# Mutating a minibinder against an Actinomycetes transcriptional regulatory protein

Target sequence: MKLLRTVIIDDDRHIAGIHTGFLLAHGGFDVVGVATTGTEGLELISTKRPDLVLLDIHLPDISGIDVLRAARLLPGDPVDIIAITAARELETVRAAMAGGVMHYLVKPFASAVLLDRLDQYVQHRLTLRERHNGHARPLDQAGIDEMLRPRPKPDVPRGSAELSKGLSPTTLDAVTAALRAATSGSSAAAVAGELGLARVSARRYLEFLVTQDQATITQKYGQAGRPEKLYEWSCP

Starting binder sequence: SPNFNEKQKEIVDDILDQLEELIERHKGTGKLEEYSDAYVYAFLEQFKLAGDIDSPEEFQKLYDYLVEEFKRRIREAQ

Structure prediction before any mutation:
Amino acid sequence: MKLLRTVIIDDDRHIAGIHTGFLLAHGGFDVVGVATTGTEGLELISTKRPDLVLLDIHLPDISGIDVLRAARLLPGDPVDIIAITAARELETVRAAMAGGVMHYLVKPFASAVLLDRLDQYVQHRLTLRERHNGHARPLDQAGIDEMLRPRPKPDVPRGSAELSKGLSPTTLDAVTAALRAATSGSSAAAVAGELGLARVSARRYLEFLVTQDQATITQKYGQAGRPEKLYEWSCP
Amino acid sequence: SPNFNEKQKEIVDDILDQLEELIERHKGTGKLEEYSDAYVYAFLEQFKLAGDIDSPEEFQKLYDYLVEEFKRRIREAQ
Repeated sequence: MKLLRTVIIDDDRHIAGIHTGFLLAHGGFDVVGVATTGTEGLELISTKRPDLVLLDIHLPDISGIDVLRAARLLPGDPVDIIAITAARELETVRAAMAGGVMHYLVKPFASAVLLDRLDQYVQHRLTLRERHNGHARPLDQAGIDEMLRPRPKPDVPRGSAELSKGLSPTTLDAVTAALRAATSGSSAAAVAGELGLARVSARRYLEFLVTQDQATITQKYGQAGRPEKLYEWSCP
Repeated sequence: SPNFNEKQKEIVDDILDQLEELIERHKGTGKLEEYSDAYVYAFLEQFKLAGDIDSPEEFQKLYDYLVEEFKRRIREAQ
């Protein structure tokens, strides 16, 4: 699968490094630029033509809202933007929504929340890629309604087990479907490759299904390699 | 090589395999050196979220080893 090219715009280099690390560890992304100012960020968007921008609203030279607006004026396909910021004023959030951000994440947040939003974004891009490759036909009303449907509020579970897992319902459904469609057991690596997930992410969802008695694990000993866990769907 | 149990060795091997792929893809760009600590942190954090790392002491031991090993491999690839 082609890596999603990402630019990070955040004046805190430590935070930018952590977000870069999460994008790279996910395995579905490549970071093609990091900017610490809004004007540098706009230059990177124009020259690198990324698929995704992680944008902080509070920047030292111009507002991230100004960056968002200016990016929407650039020619070509619109860049996708996830706002990641300490800003929580209603007016700022509404301006970001009007600018068409995919998500708005308020710092500080748990690592699982960022991972969940990245998984949702990859799934969104896979859906768009399917529609584009399937022919350049106009959407019907149902297709339009689906694209405009509000994304579910991230339901970071407050119970101990779900809180510690940080699972996306959308991604859990995709993993479940992949496991149900398999004719034999699937490794975490195989599921990850199929769905565009990091291997660790795919393992988290598969292990959750096991805790729910919806999947079982077998270990297969191959040649001289390590034992490999295979997951099979086991719920009627 | 520190005294890691089998689970910890598996984590280290997995992370180092992924980090080697990053080195190959990004050699000569300079990004890896600047953010090497953050990359190791992010990879380990995902294992912690999966329940594979049980304590802050275990996390720190893995982190310290992986940061030094990643930096060493970056230098060797230049």

No experiment stands behind the structures or binding outcomes described here; all are computed predictions.

## 1. H26Y

The sequence containing H26Y was predicted to bind the target more tightly. In the binder's first helix, His26 had only grazed target Leu24 and Asp30. Tyr26 rested against the leucine and hydrogen-bonded to the aspartate, suggesting that a longer, hydroxyl-tipped aromatic suited this partly nonpolar, partly charged patch. The mutant became the parent sequence, the basis for further mutation.

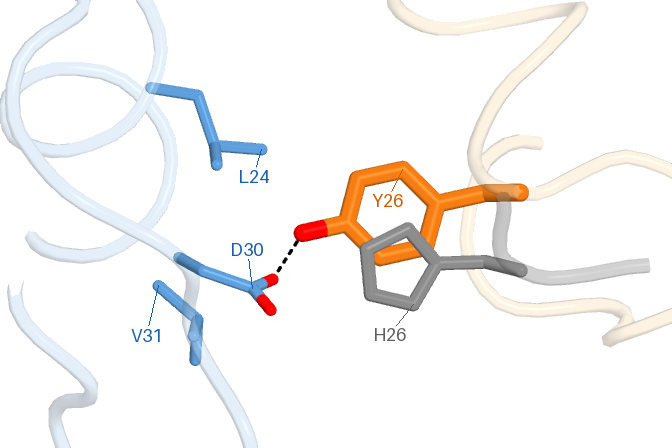
H26Y beside target Leu24, Asp30 and Val31, with the old side chain gray, the new one orange and target residues blue. In every panel, a dashed line is a polar contact in that particular model; only those that persist from model to model count as bonds in the text.

## 2. R25M

With R25M present, the binder's modelled hold on the target loosened. Arg25, also in the first helix, had brushed target Leu3, Leu24, Phe29 and Asp30, whereas methionine found no steady partner. Even those light contacts may have been useful, and arginine stayed.

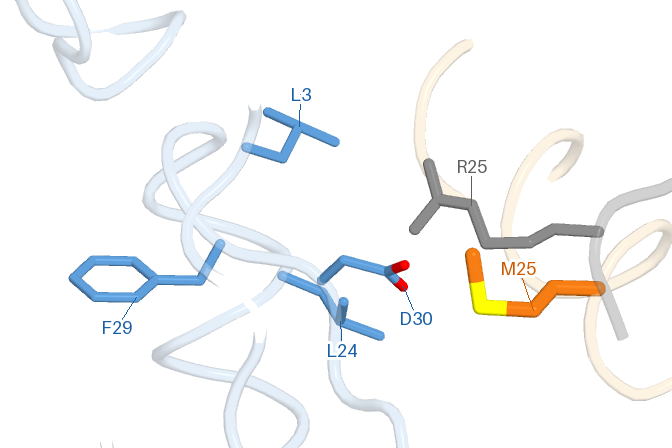
R25M near target Leu3, Leu24, Phe29 and Asp30.

## 3. A38N

On evaluation, A38N gave stronger predicted binding than the parent sequence. In the binder's second helix, Ala38 had touched target Gly17 and Ile18; asparagine kept only the glycine contact. Elsewhere, binder Arg25, Tyr26 and Tyr35 gained packing while Leu22 and Gln46 lost some. The local contacts did not explain the improvement, but the mutation was kept.

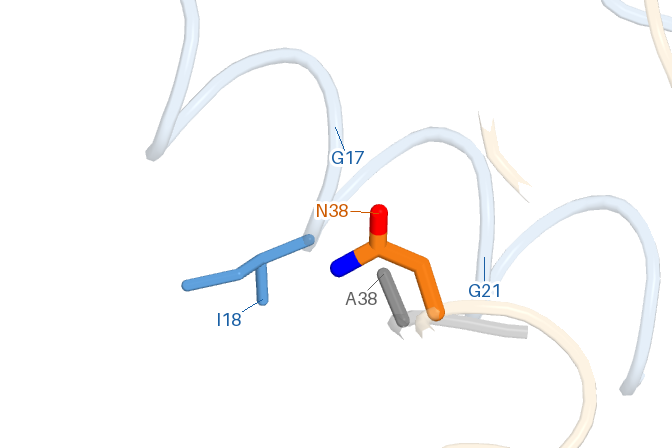
A38N beside target Gly17, Ile18 and Gly21.

## 4. Q46D

In terms of predicted binding, Q46D made the binder inferior to the parent sequence. Gln46, in the second helix, had hydrogen-bonded to the backbone of target Ala25 and lain against Leu115 and Val200. Aspartate retained only Val200, probably because it was too short and brought charge into nonpolar surroundings. It was discarded.

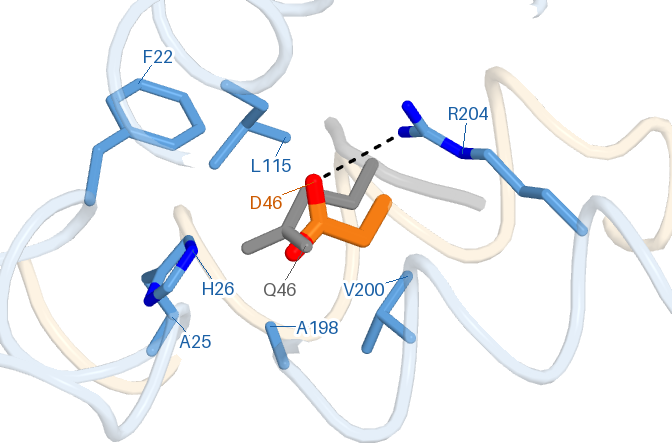
Q46D among target residues including Ala25, Leu115 and Val200.

## 5. Q18V

The sequence containing Q18V was computed to bind more loosely. In the binder's first helix, Gln18 had leaned on target Arg199, while valine met Val200 instead. New salt bridges elsewhere apparently did not compensate for a side chain too short to reach the arginine. The parent sequence stood.

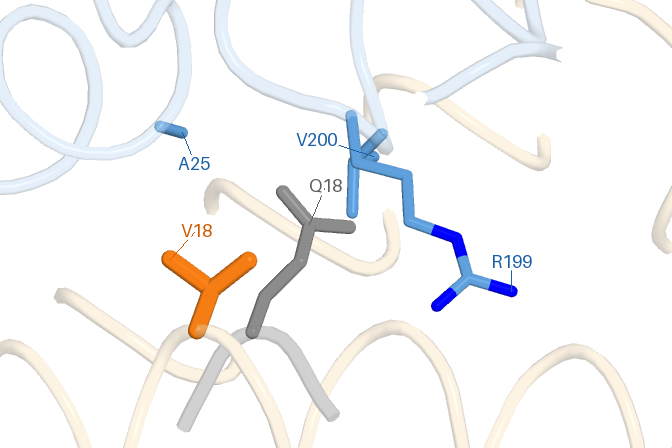
Q18V near target Ala25, Arg199 and Val200.

## 6. Y39V

Once Y39V was present, the binder's predicted hold tightened greatly. Tyr39, in the second helix, had spread across target Thr20, Gly21 and Leu24, whereas valine touched just Leu24. A compact hydrophobic group plausibly let the helices fit together more comfortably than a bulky ring had, despite making fewer contacts. Y39V joined the parent sequence.

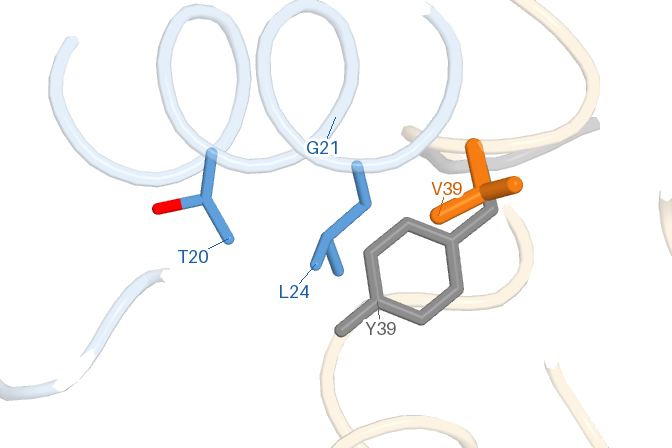
Y39V facing target Thr20, Gly21 and Leu24.

## 7. Q18Y

When evaluated, the Q18Y mutant was predicted to bind about as strongly as the parent sequence. Tyrosine preserved glutamine's contact with target Arg199 and added Val200, but binder Asp14 lost its salt bridge to that arginine. Gain and loss may have cancelled, and the mutation was not kept.

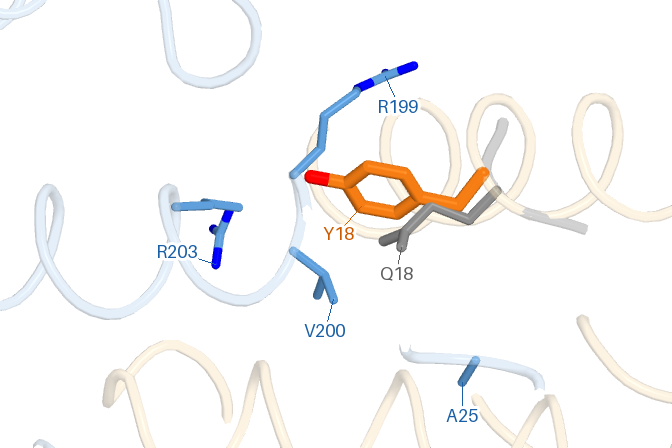
Q18Y near target Arg199, Val200 and Arg203.

## 8. R25W

For binding the target, R25W was expected to leave the binder on par with the parent sequence. Binder Arg25 by now rested against target Leu3, and tryptophan did likewise. The ring seemed to offer nothing beyond what arginine's long side chain supplied, so arginine remained.

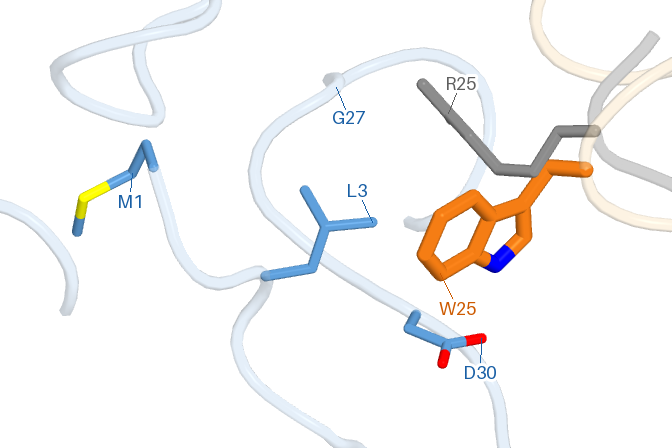
R25W near target Met1, Leu3, Gly27 and Asp30.

## 9. K31Q

The sequence containing K31Q bound with essentially unchanged tightness in the prediction. In the binder's second helix, glutamine gave up lysine's salt bridge to target Asp30 but preserved the hydrogen bond to the backbone of target Val31. The charge therefore looked dispensable, although Lys31 was retained.

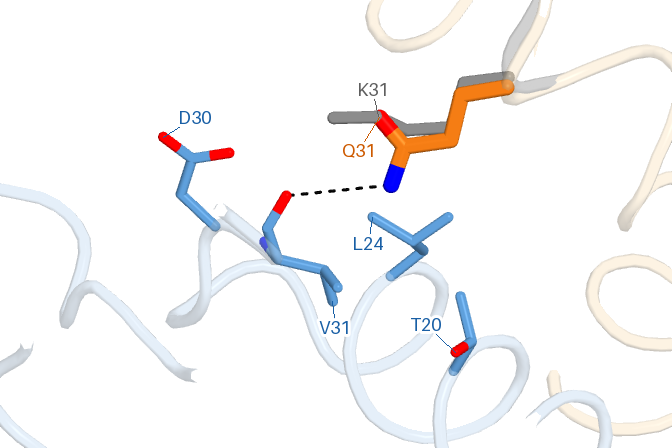
K31Q beside target Asp30 and Val31.

## 10. A42Y

With A42Y in place, the binder's computed hold loosened sharply. Ala42, in the second helix, had nestled against target Gly21 and Phe22. Tyrosine left the glycine and extended to target Ala25, Leu115 and Val200, while binder Tyr26 lost its hydrogen bond to target Asp30. Glycine lets a neighboring helix approach closely, and the large ring probably disrupted that fit. Alanine stayed.

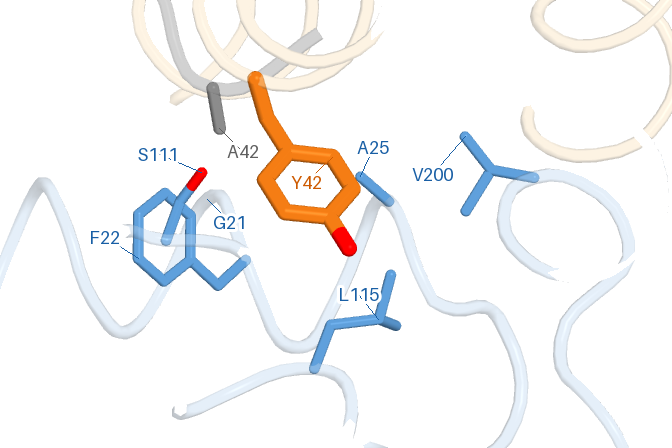
A42Y among target Gly21, Phe22, Ala25, Leu115 and Val200.

## 11. V39N

Evaluation of V39N predicted weaker binding than that of the parent sequence. Binder Val39 had sat against target Leu24; asparagine instead hydrogen-bonded to the backbone of target Gly21. A polar amide must shed water to enter an interface, and the new bond probably did not repay both that cost and the lost packing. Valine was retained.

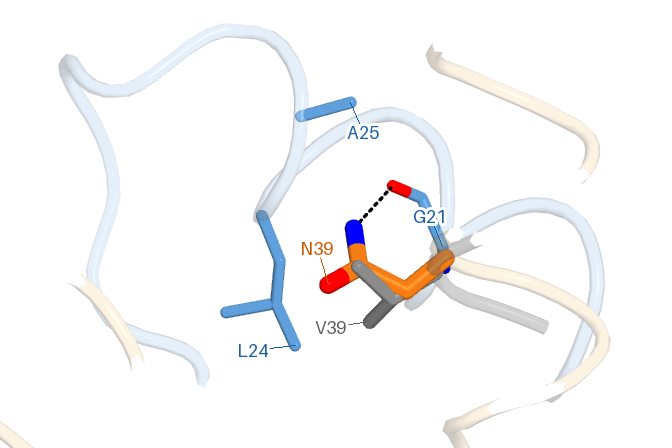
V39N facing target Gly21, Leu24 and Ala25.

## 12. D17Q

In terms of modelled binding, D17Q left the binder level with the parent sequence. Asp17, in the first helix, had formed salt bridges with target Arg199 and Arg226, whereas glutamine hydrogen-bonded to Arg199. Target Arg203 also switched partners, from binder Asp14 to Asp52. These charge pairings seemed adaptable, and the mutation was not adopted.

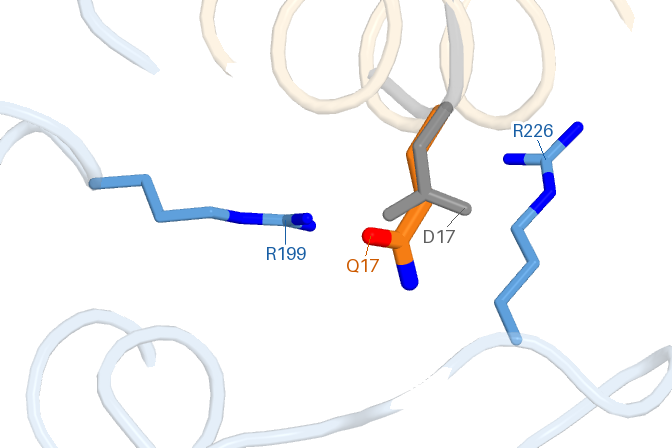
D17Q beside target Arg199 and Arg226.

## 13. Q18W

The sequence containing Q18W was predicted to bind more tightly. Where binder Gln18 had met only target Arg199, tryptophan covered Arg199, Val200 and Arg203. Arginines offer flat ends and hydrocarbon stems for a broad ring to lie against. As with tyrosine, binder Asp14 lost its bridge to target Arg199, but the wider coverage apparently outweighed this. Q18W entered the parent sequence.

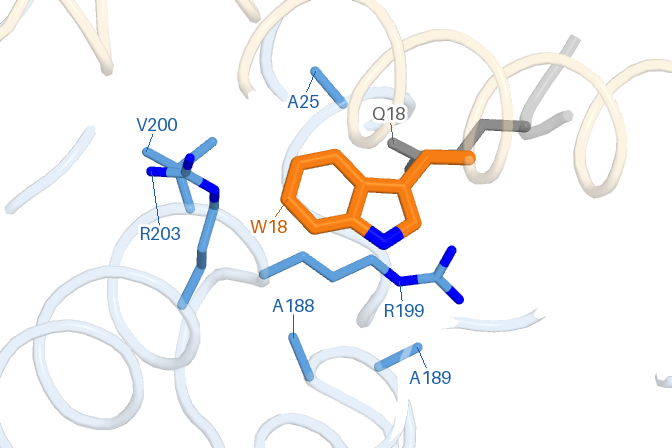
Q18W among target residues including Arg199, Val200 and Arg203.

## 14. F47Q

With F47Q present, the binder's hold was expected to slacken. Phe47, in the second helix, had pressed against target Val200 and Arg203. Glutamine still touched the valine but traded packing against the arginine for a hydrogen bond, seemingly a poor substitute for an aromatic face. The mutation was dropped.

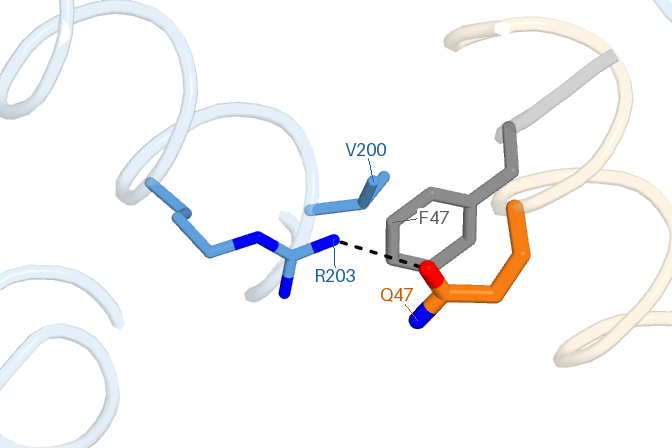
F47Q beside target Val200 and Arg203.

## 15. E45Q

On evaluation, E45Q roughly matched the parent sequence in predicted binding strength. Glu45, in the binder's second helix, had contacted target Phe22 and Ser111, hydrogen-bonding to the serine. Glutamine kept only Phe22, which suggested that the serine interaction contributed little. The parent sequence was unchanged.

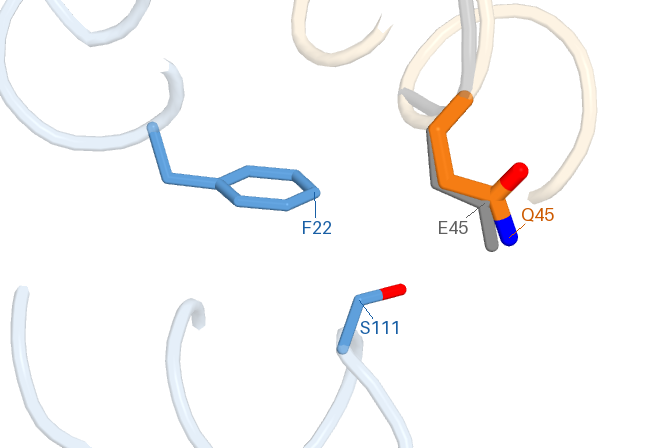
E45Q beside target Phe22 and Ser111.

## 16. Y26R

As a partner for the target, the Y26R mutant was computed to be inferior to the parent sequence. Binder Tyr26 had engaged target Leu24 and Asp30. Arginine formed a salt bridge with Asp30 and reached target Leu3 and the Phe29 backbone, but it left Leu24, and the binder shifted position. The ring's contact with leucine may have mattered more than charge pairing, and tyrosine stayed.

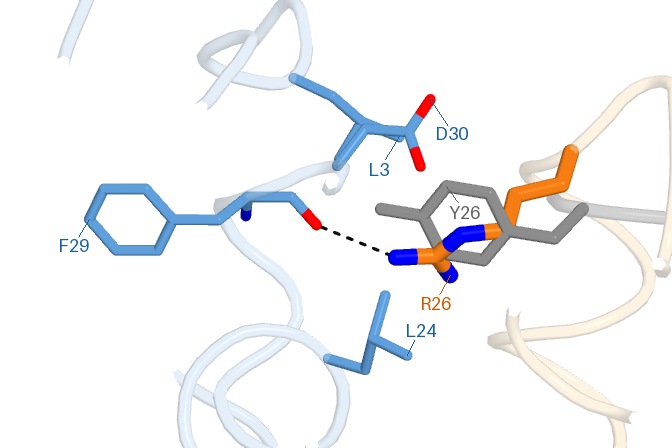
Y26R near target Leu3, Leu24, Phe29 and Asp30, with the old binder overlaid on the new pose.

## 17. A42F

The sequence containing A42F was modelled as binding more loosely. Like tyrosine, phenylalanine lost alanine's contact with target Gly21 while touching Phe22, Ala25, Leu115 and Val200, and this time the binder moved on the target. Because this ring had no hydroxyl, bulk looked like the shared problem. Alanine was again retained.

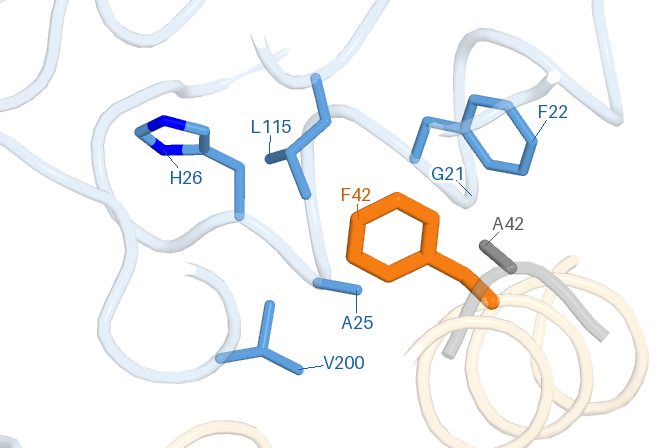
A42F among target Gly21, Phe22, Ala25, Leu115 and Val200.

## 18. F47Y

With F47Y in place, the binder's predicted grip weakened. Tyrosine kept phenylalanine's contact with target Val200 but lost Arg203, and binder Asp14 lost a salt bridge to target Lys229. Together with F47Q, this suggested that the position preferred a wholly nonpolar side chain. Phenylalanine remained.

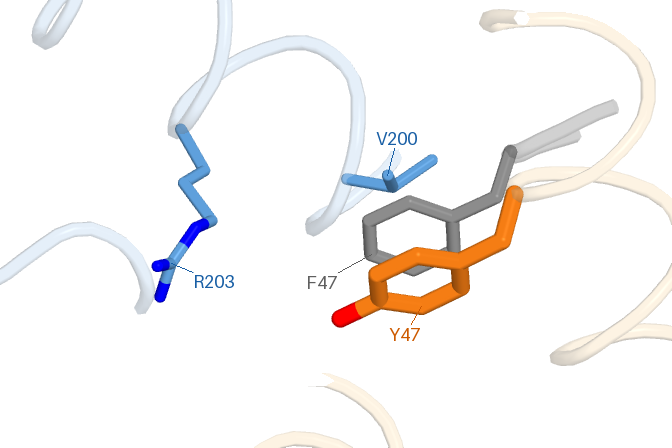
F47Y beside target Val200 and Arg203.

## The resulting design and the target's preferences

The best design carried Q18W/H26Y/A38N/Y39V. It was predicted to bind far better than the starting sequence, and its interface was modelled with confidence.

Final binder sequence: SPNFNEKQKEIVDDILDWLEELIERYKGTGKLEEYSDNVVYAFLEQFKLAGDIDSPEEFQKLYDYLVEEFKRRIREAQ

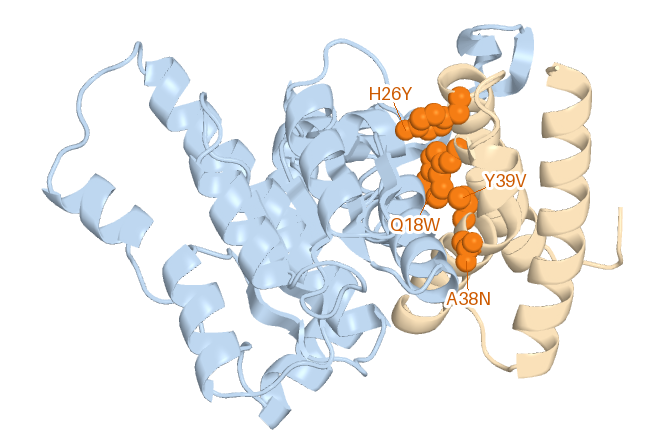
The whole final complex, with the target pale blue, the binder pale orange and the mutated side chains as orange spheres.

Along the target helix bearing Gly17, Gly21 and Leu24, the predictions favored compact binder residues: nonpolar Val39, tiny Ala42 and, for unclear reasons, Asn38. They favored aromatic rings on either side, with binder Tyr26 against target Leu24 and Asp30, and binder Trp18 and Phe47 around target Val200 and its neighboring arginines. Binder position 46 did better with long, neutral glutamine than with aspartate, while the charges at 17, 31 and 45 each appeared dispensable.

On the binder, the predictions argued against rings at 39 or 42, asparagine in place of Val39, polar groups at 47, valine at 18, methionine at 25 and arginine in place of Tyr26. Overall, they favored side chains sized to the local surface over extra hydrogen bonds or salt bridges gained at the expense of packing.